Substitutions in an antibody Fv against a mycobacterial DUF5753 protein

The Fv covered two helical stretches of the target, a DUF5753 domain-containing protein from Mycobacterium, along with the neighbouring loops and strand residues. Nothing here was made or assayed; all structures and binding outcomes are predictions.

Target sequence: MNTLTAQQLVNAITDAGLPVPGSHDVSGLRCPQVGCLDDIESDTISVMTFPSTGRAELYAGSIPDMFQIANVVVRFDASVPPGNRRSYETVLARTLE

Starting Fv: VH: EVKLLESGPGLVAPSESLSITCTISGFSVTSYAVSWIRQPPGKGLEWLGVIGYNGNTYFNSLFKSRLSITRDNSKSQVFLEMDSLQTDDTAMYYCAKHNGPEMMAYWGQGTSVTVSS VL: EIVMTQSPKFMSTSIGDRVNITCKATQNIYNFVTWYQQKPGQSPQALIFLATNRYTGVPARFTGSGSGTDFTLTINNVKSEDLADYFCLQDYTDELTFGSGTKLEIK

Predicted starting complex, target first:
Amino acid sequence: MNTLTAQQLVNAITDAGLPVPGSHDVSGLRCPQVGCLDDIESDTISVMTFPSTGRAELYAGSIPDMFQIANVVVRFDASVPPGNRRSYETVLARTLE
Amino acid sequence: EVKLLESGPGLVAPSESLSITCTISGFSVTSYAVSWIRQPPGKGLEWLGVIGYNGNTYFNSLFKSRLSITRDNSKSQVFLEMDSLQTDDTAMYYCAKHNGPEMMAYWGQGTSVTVSS
Amino acid sequence: EIVMTQSPKFMSTSIGDRVNITCKATQNIYNFVTWYQQKPGQSPQALIFLATNRYTGVPARFTGSGSGTDFTLTINNVKSEDLADYFCLQDYTDELTFGSGTKLEIK
Repeated sequence: MNTLTAQQLVNAITDAGLPVPGSHDVSGLRCPQVGCLDDIESDTISVMTFPSTGRAELYAGSIPDMFQIANVVVRFDASVPPGNRRSYETVLARTLE
Repeated sequence: EVKLLESGPGLVAPSESLSITCTISGFSVTSYAVSWIRQPPGKGLEWLGVIGYNGNTYFNSLFKSRLSITRDNSKSQVFLEMDSLQTDDTAMYYCAKHNGPEMMAYWGQGTSVTVSS
Repeated sequence: EIVMTQSPKFMSTSIGDRVNITCKATQNIYNFVTWYQQKPGQSPQALIFLATNRYTGVPARFTGSGSGTDFTLTINNVKSEDLADYFCLQDYTDELTFGSGTKLEIK
């Protein structure tokens, strides 16, 4: 199971050259109602981590425009074209392995 | 207008297998997880397992060796199978829909299963 | 395995009273607790998720509180229709666990 925080995952994404503009921590606002451990929101993506893979899977199915891997759920802003989303997914998959 | 309806055999002989079908409308089984829960007469609730949006399954460790949860997406059905039934497996069996962070938000009416010779 | 110890096992109360039902987890489960109500002869109905959030349609007199290991469902101004069994659920791990239940009777 992944132990990286949402902020560490965002850092891996920006280190790979992918934009995460306007990122900020919304964990205190969102996680009490969503069940995440942390949540970083930005203009392109939102990154959430959950206490387990199963918990992330229970949440992810109800979310449009999302990518789920391990205990991580990423939601893409509508402005991010589907083709560009694969770059973020690839960085996350690489980082989590 | 989420609906779940359990359909099972009613009576099962000891040592035989149980198959229960959860027939679903109002949501997609590939978007929302479905759990199975049972309740022995006069007793509490026992969570049995879940099948997620992606088909991954998780089980109560006490029952894991005897349980299988599968689905047929085209028929909007989820299936519970349990092997080697004994009399203490007599219970009401429920399926229930998860709604994101809202665990088991909608329940079927349940189907009664009696294990008796 | 996480055990949810629910108390009391039985409670008798009067209309208008305040009732507290508690669950204690064997480890820190943060706020990953759900509460259910089961009226006689009915399927369970969800009341509270993530310790404090009411499901749609649940009256405001039902409130949830707690975090970590100790959780409480409070029923304010008990009504006759609140006669039911109440269950907590831990949903922190991939193996979900119900508490043993509390039977609430109305005098």

Numbering is sequential along each chain, not by an antibody scheme. Binder residues are marked heavy or light, and unmarked residues are the target's. Each mutant was built on and compared with the parent, the best design up to that point.

1. Heavy N54L/N56L came out behind in the prediction. Both CDR-H2 asparagines had hydrogen-bonded to E57. The leucines offered only a backbone bond and packing, probably a poor exchange beside a carboxylate. The starting Fv remained the parent.

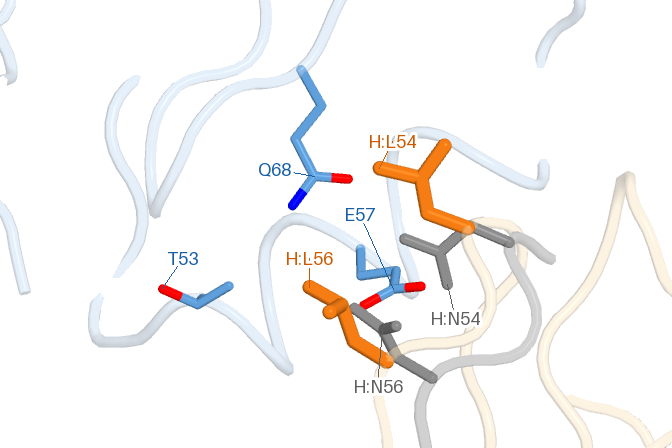
Heavy N54L/N56L near T53, E57 and Q68, with old side chains gray, new ones orange and target residues blue. Here and below, any dashes link polar atoms that lie close in one sampled model; the text goes by what most predictions agree on, which may be fewer bonds.

2. Light F32L/L96Y was more likely to bind, by the model, and became the parent. Light L32 kept the phenylalanine's contact with P51 but not with G35 or R55, while light Y96 just reached L58. Light D91 now packed on R55, heavy P101 bonded to it through its backbone, and light Y30 met L37. These indirect gains may explain the result.

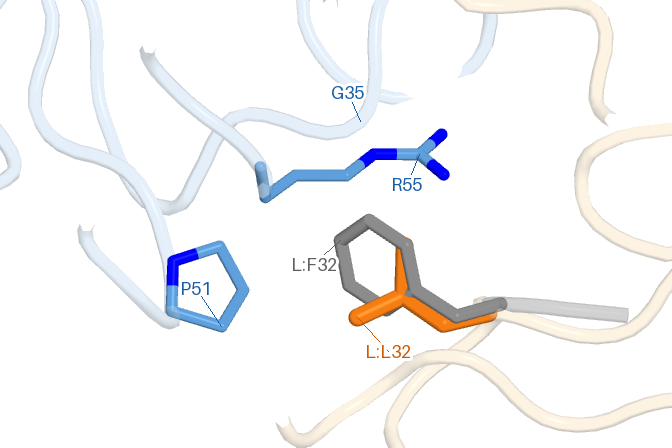
Light F32L with G35, P51 and R55.

3. Heavy G52M/light D91E came out ahead in the prediction and was carried forward. The glycine had made no lasting contact, whereas methionine lay against G54, E57 and L58. Light E91 preserved the salt bridge and packing with R55. Filling space beside the helix was the likelier benefit, though neither substitution was tried alone.

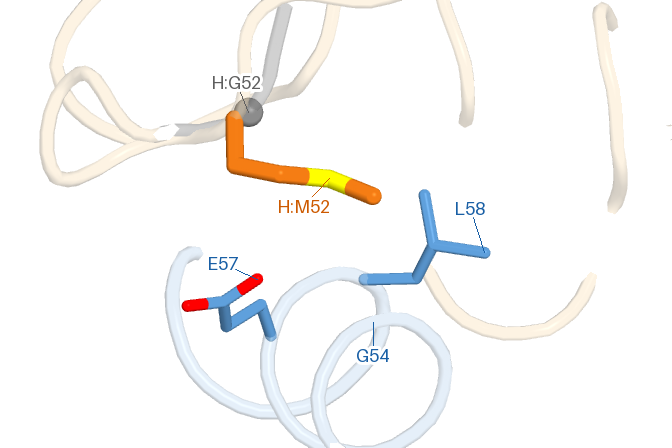
Heavy G52M with G54, E57 and L58.

4. Heavy Y58H/light E91D left the prediction about level, and the parent stayed. Histidine kept the tyrosine's hydrogen bond to E57 but lost its packing there and on G54, and heavy N54 lost its bond to E57. Light D91 still formed the R55 salt bridge, and heavy M103 gained packing on R55.

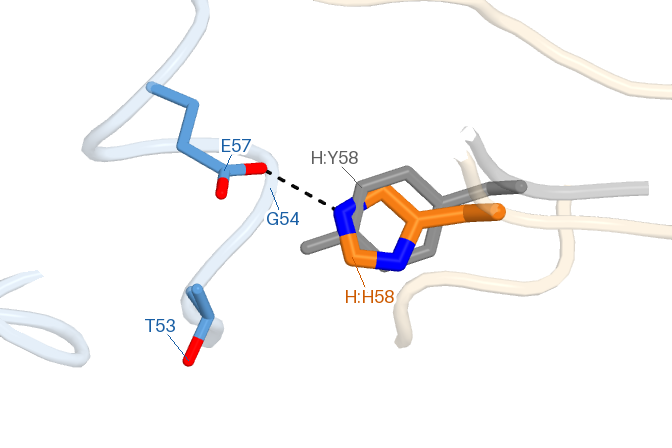
Heavy Y58H with T53, G54 and E57.

5. With light Y30R/E91D, the Fv was more likely to bind, by the model. The CDR-L1 tyrosine had no stable contact in this parent, but arginine packed on L37, presumably through its long aliphatic stem. Light D91 engaged R55 as the glutamate had, suggesting that either acid suited the position. This mutant became the parent.

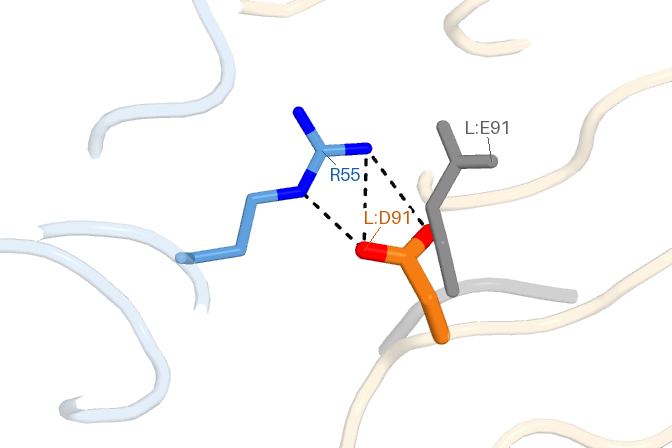
Light E91D with R55.

6. Heavy M52G/H98D fell far behind in the prediction. Glycine gave up the packing on G54, E57 and L58. Heavy D98 touched L58 as the histidine had, but set a charge against a hydrophobic side chain. Either could have been costly.

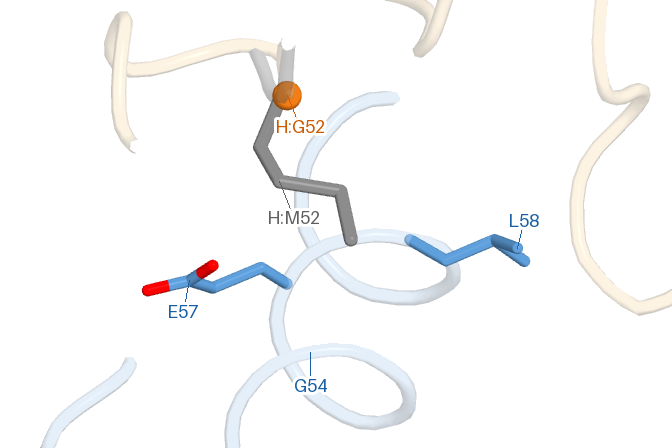
Heavy M52G with G54, E57 and L58.

7. Light Y92M/D94Y was less likely to bind, by the model. In CDR-L3, the tyrosine's packing on P51 dwindled to a graze of P51 and S52. The aspartate's hydrogen bonds to S52 and the G54 backbone vanished, and light Y94 found no replacement. An acid probably suits this spot at the start of a helix.

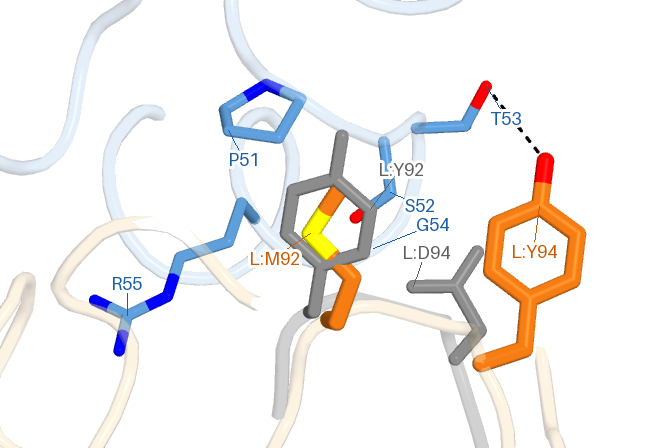
Light D94Y/Y92M with P51, S52, T53, G54 and R55.

8. For heavy P101R/light Y96A, the prediction came out behind the parent's. Arginine kept the proline's contacts with V34 and R55 and added a bond to the Q33 backbone. However, light A96 no longer reached L58, and heavy M103 left it too. Poorer cover of L58, or a looser CDR-H3, may have outweighed the new bond.

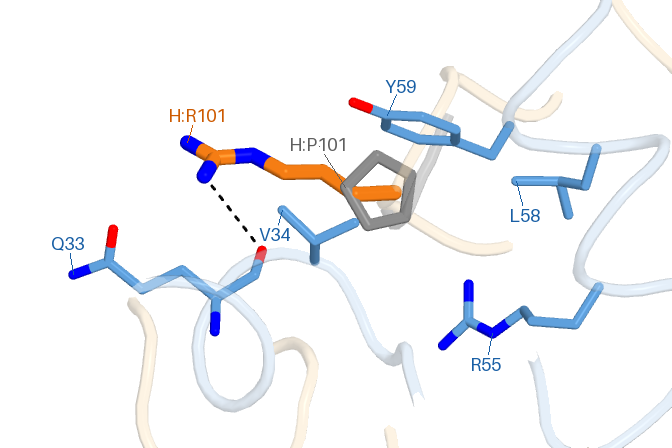
Heavy P101R with Q33, V34, R55, L58 and Y59.

9. Heavy M52G/light L32F, which restored two starting residues, was less likely to bind, by the model. Phenylalanine added G35 to the leucine's contacts with P51 and R55, while glycine again left G54, E57 and L58 without the methionine's packing. That loss was the more apparent cause.

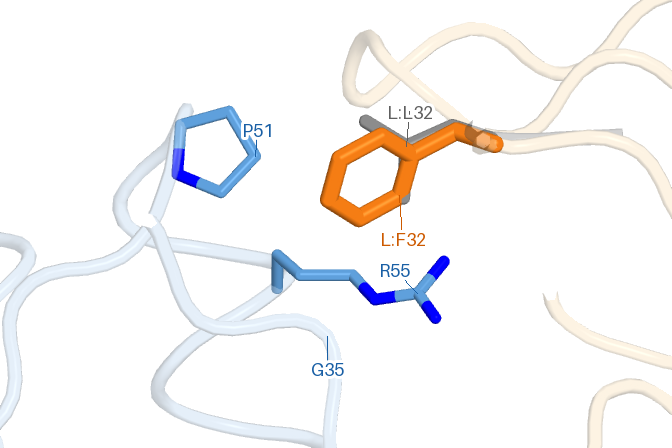
Light L32F with G35, P51 and R55.

10. Light L50R/N53Y trailed the parent in the prediction. In CDR-L2, leucine had covered Q33, V34 and G35; arginine kept only Q33 and brought its positive charge near R55, a likely repulsion. Tyrosine packed on P32 and Q33 but lacked the asparagine's bond to the P32 backbone.

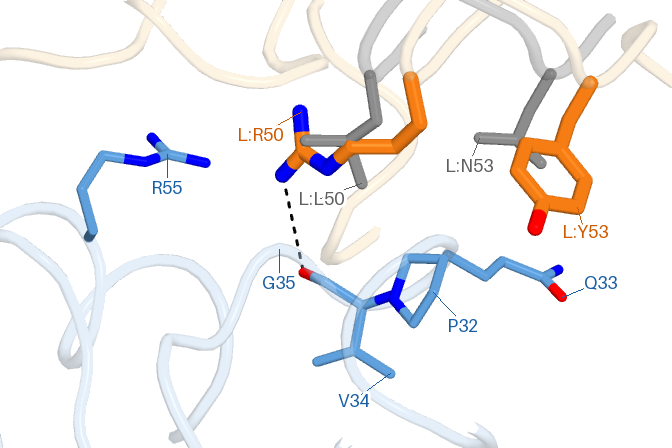
Light L50R/N53Y with P32, Q33, V34, G35 and R55.

11. Heavy T30S/light R30W made binding less likely, by the model. Serine lost the threonine's faint touch on G61, tryptophan packed on L37 as arginine had, and light L32 slipped off R55. These small shifts did not clearly explain the outcome.

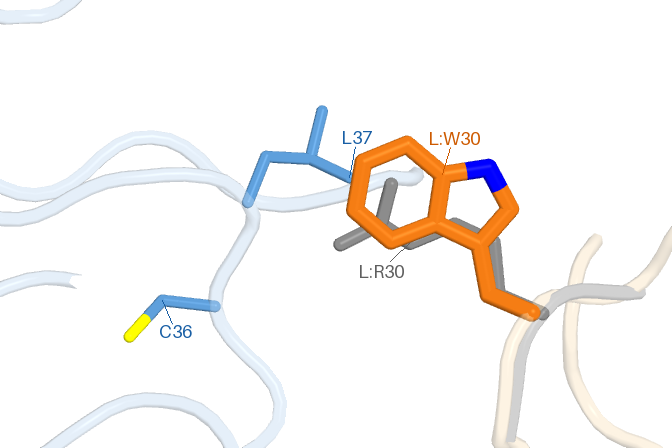
Light R30W with C36 and L37.

12. Heavy A33G/light N53D came out behind in the prediction. Glycine, like alanine, only brushed L58. Aspartate lost the asparagine's bond to the P32 backbone, plausibly because a carboxylate cannot donate a hydrogen bond to a carbonyl. Heavy Y53 also left A60, and light L50 left G35.

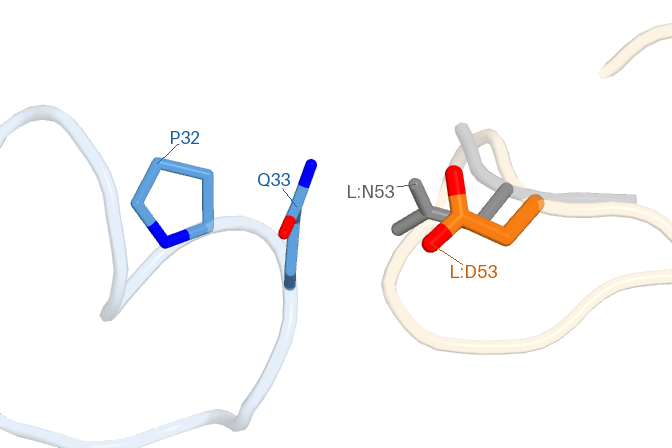
Light N53D with P32 and Q33.

13. Heavy H98L/light L50E was far less likely to bind, by the model. Heavy L98 retained the contact with L58. Light E50 gained a salt bridge to R55 but abandoned Q33, V34 and G35, and light N53 lost its bond to P32. Charge pairing apparently could not replace that packing, although the heavy substitution may have contributed.

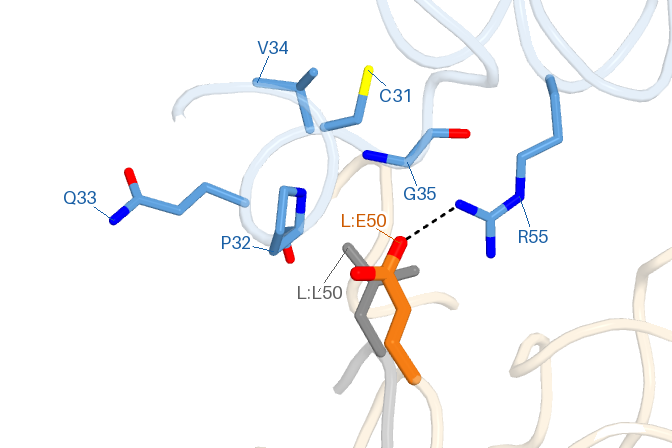
Light L50E with C31, P32, Q33, V34, G35 and R55.

14. Heavy G100L/light L32I ended far behind in the prediction. Heavy L100 packed on L58 and Y59, which glycine had only skimmed, while light I32 kept R55 but lost P51. The bonds from heavy P101 to R55 and light N53 to P32 disappeared, so the added bulk may have displaced the loops.

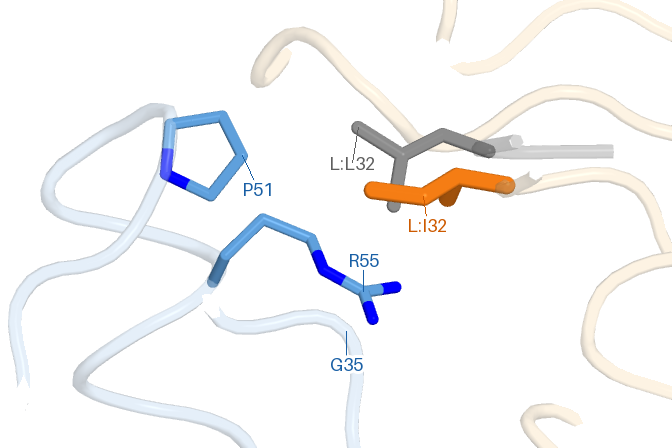
Light L32I with G35, P51 and R55.

15. By the model, heavy M52R/light Y96Q was far less likely to bind. Arginine kept the methionine's packing and added an E57 salt bridge and a bond to the G54 backbone. Glutamine lost the tyrosine's slight contact with L58. The contacts did not account for so large a drop; burying a charge is one possible cause.

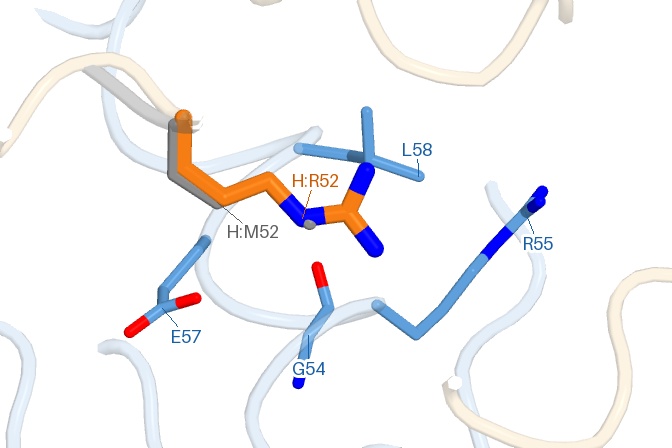
Heavy M52R with G54, R55, E57 and L58.

16. Heavy A33S/light L50F finished behind in the prediction. Serine grazed L58 as alanine had, and phenylalanine extended the leucine's contacts to R55. Yet light N53 lost its bond to P32 and heavy M103 left L58, suggesting that the ring crowded its neighbours.

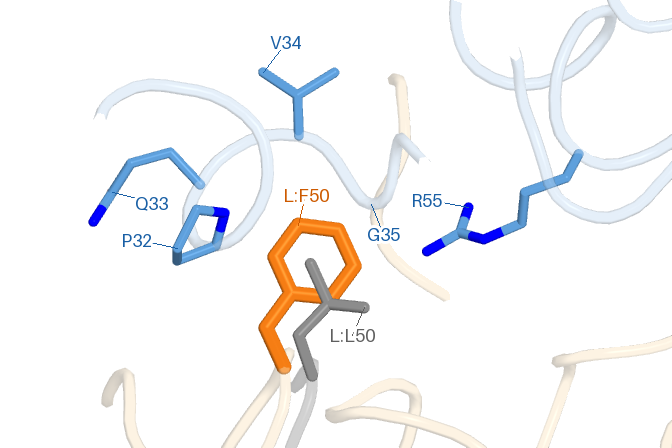
Light L50F with P32, Q33, V34, G35 and R55.

17. Heavy M52G/Y58D came out far behind in the prediction. The methionine's packing was gone, as were the tyrosine's packing on G54 and E57 and its hydrogen bond to E57. Aspartate instead placed a negative charge near that glutamate, probably adding repulsion.

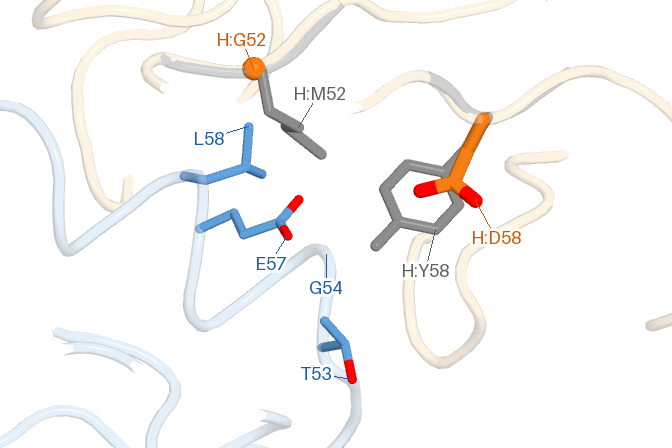
Heavy Y58D/M52G with T53, G54, E57 and L58.

Mutant 5 was the best overall. It carried heavy G52M and light Y30R/F32L/L96Y, with light D91 back to its starting identity. Its modelled interface was confident, and it was predicted to be far more likely to bind than the starting Fv.

Final Fv: VH: EVKLLESGPGLVAPSESLSITCTISGFSVTSYAVSWIRQPPGKGLEWLGVIMYNGNTYFNSLFKSRLSITRDNSKSQVFLEMDSLQTDDTAMYYCAKHNGPEMMAYWGQGTSVTVSS VL: EIVMTQSPKFMSTSIGDRVNITCKATQNIRNLVTWYQQKPGQSPQALIFLATNRYTGVPARFTGSGSGTDFTLTINNVKSEDLADYFCLQDYTDEYTFGSGTKLEIK

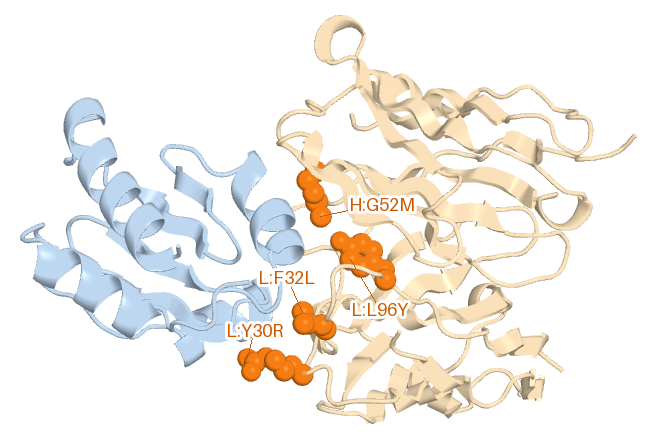
The final complex, with the target pale blue, the binder pale orange and side chains that differ from the start as orange spheres.

Because substitutions came in pairs, preferences at single positions remain inferences. The predictions favored close cover of the helix bearing G54, R55, E57 and L58. That meant methionine at heavy 52, neutral hydrogen-bond donors for E57 at heavy 54, 56 and 58, and an acid for R55 at light 91. Heavy H98 and M103 and light Y96 bordered L58, while heavy G100 and P101 kept CDR-H3 compact. Heavy S31, Y32 and Y53, never varied, held the patch around S62, M66 and Q68.

On the light side, the predictions favored leucine at 50 over Q33, V34 and G35, asparagine at 53 for the P32 backbone, and arginine at 30 against L37. They also favored light L32 and Y92 on P51, and light D94 for S52 and G54. They disfavored mutants that emptied heavy 52, enlarged heavy 100 or light 50, removed polar partners, or put like charges near E57 or R55. New salt bridges from heavy 52 or light 50 brought no predicted gain in the mutants that formed them.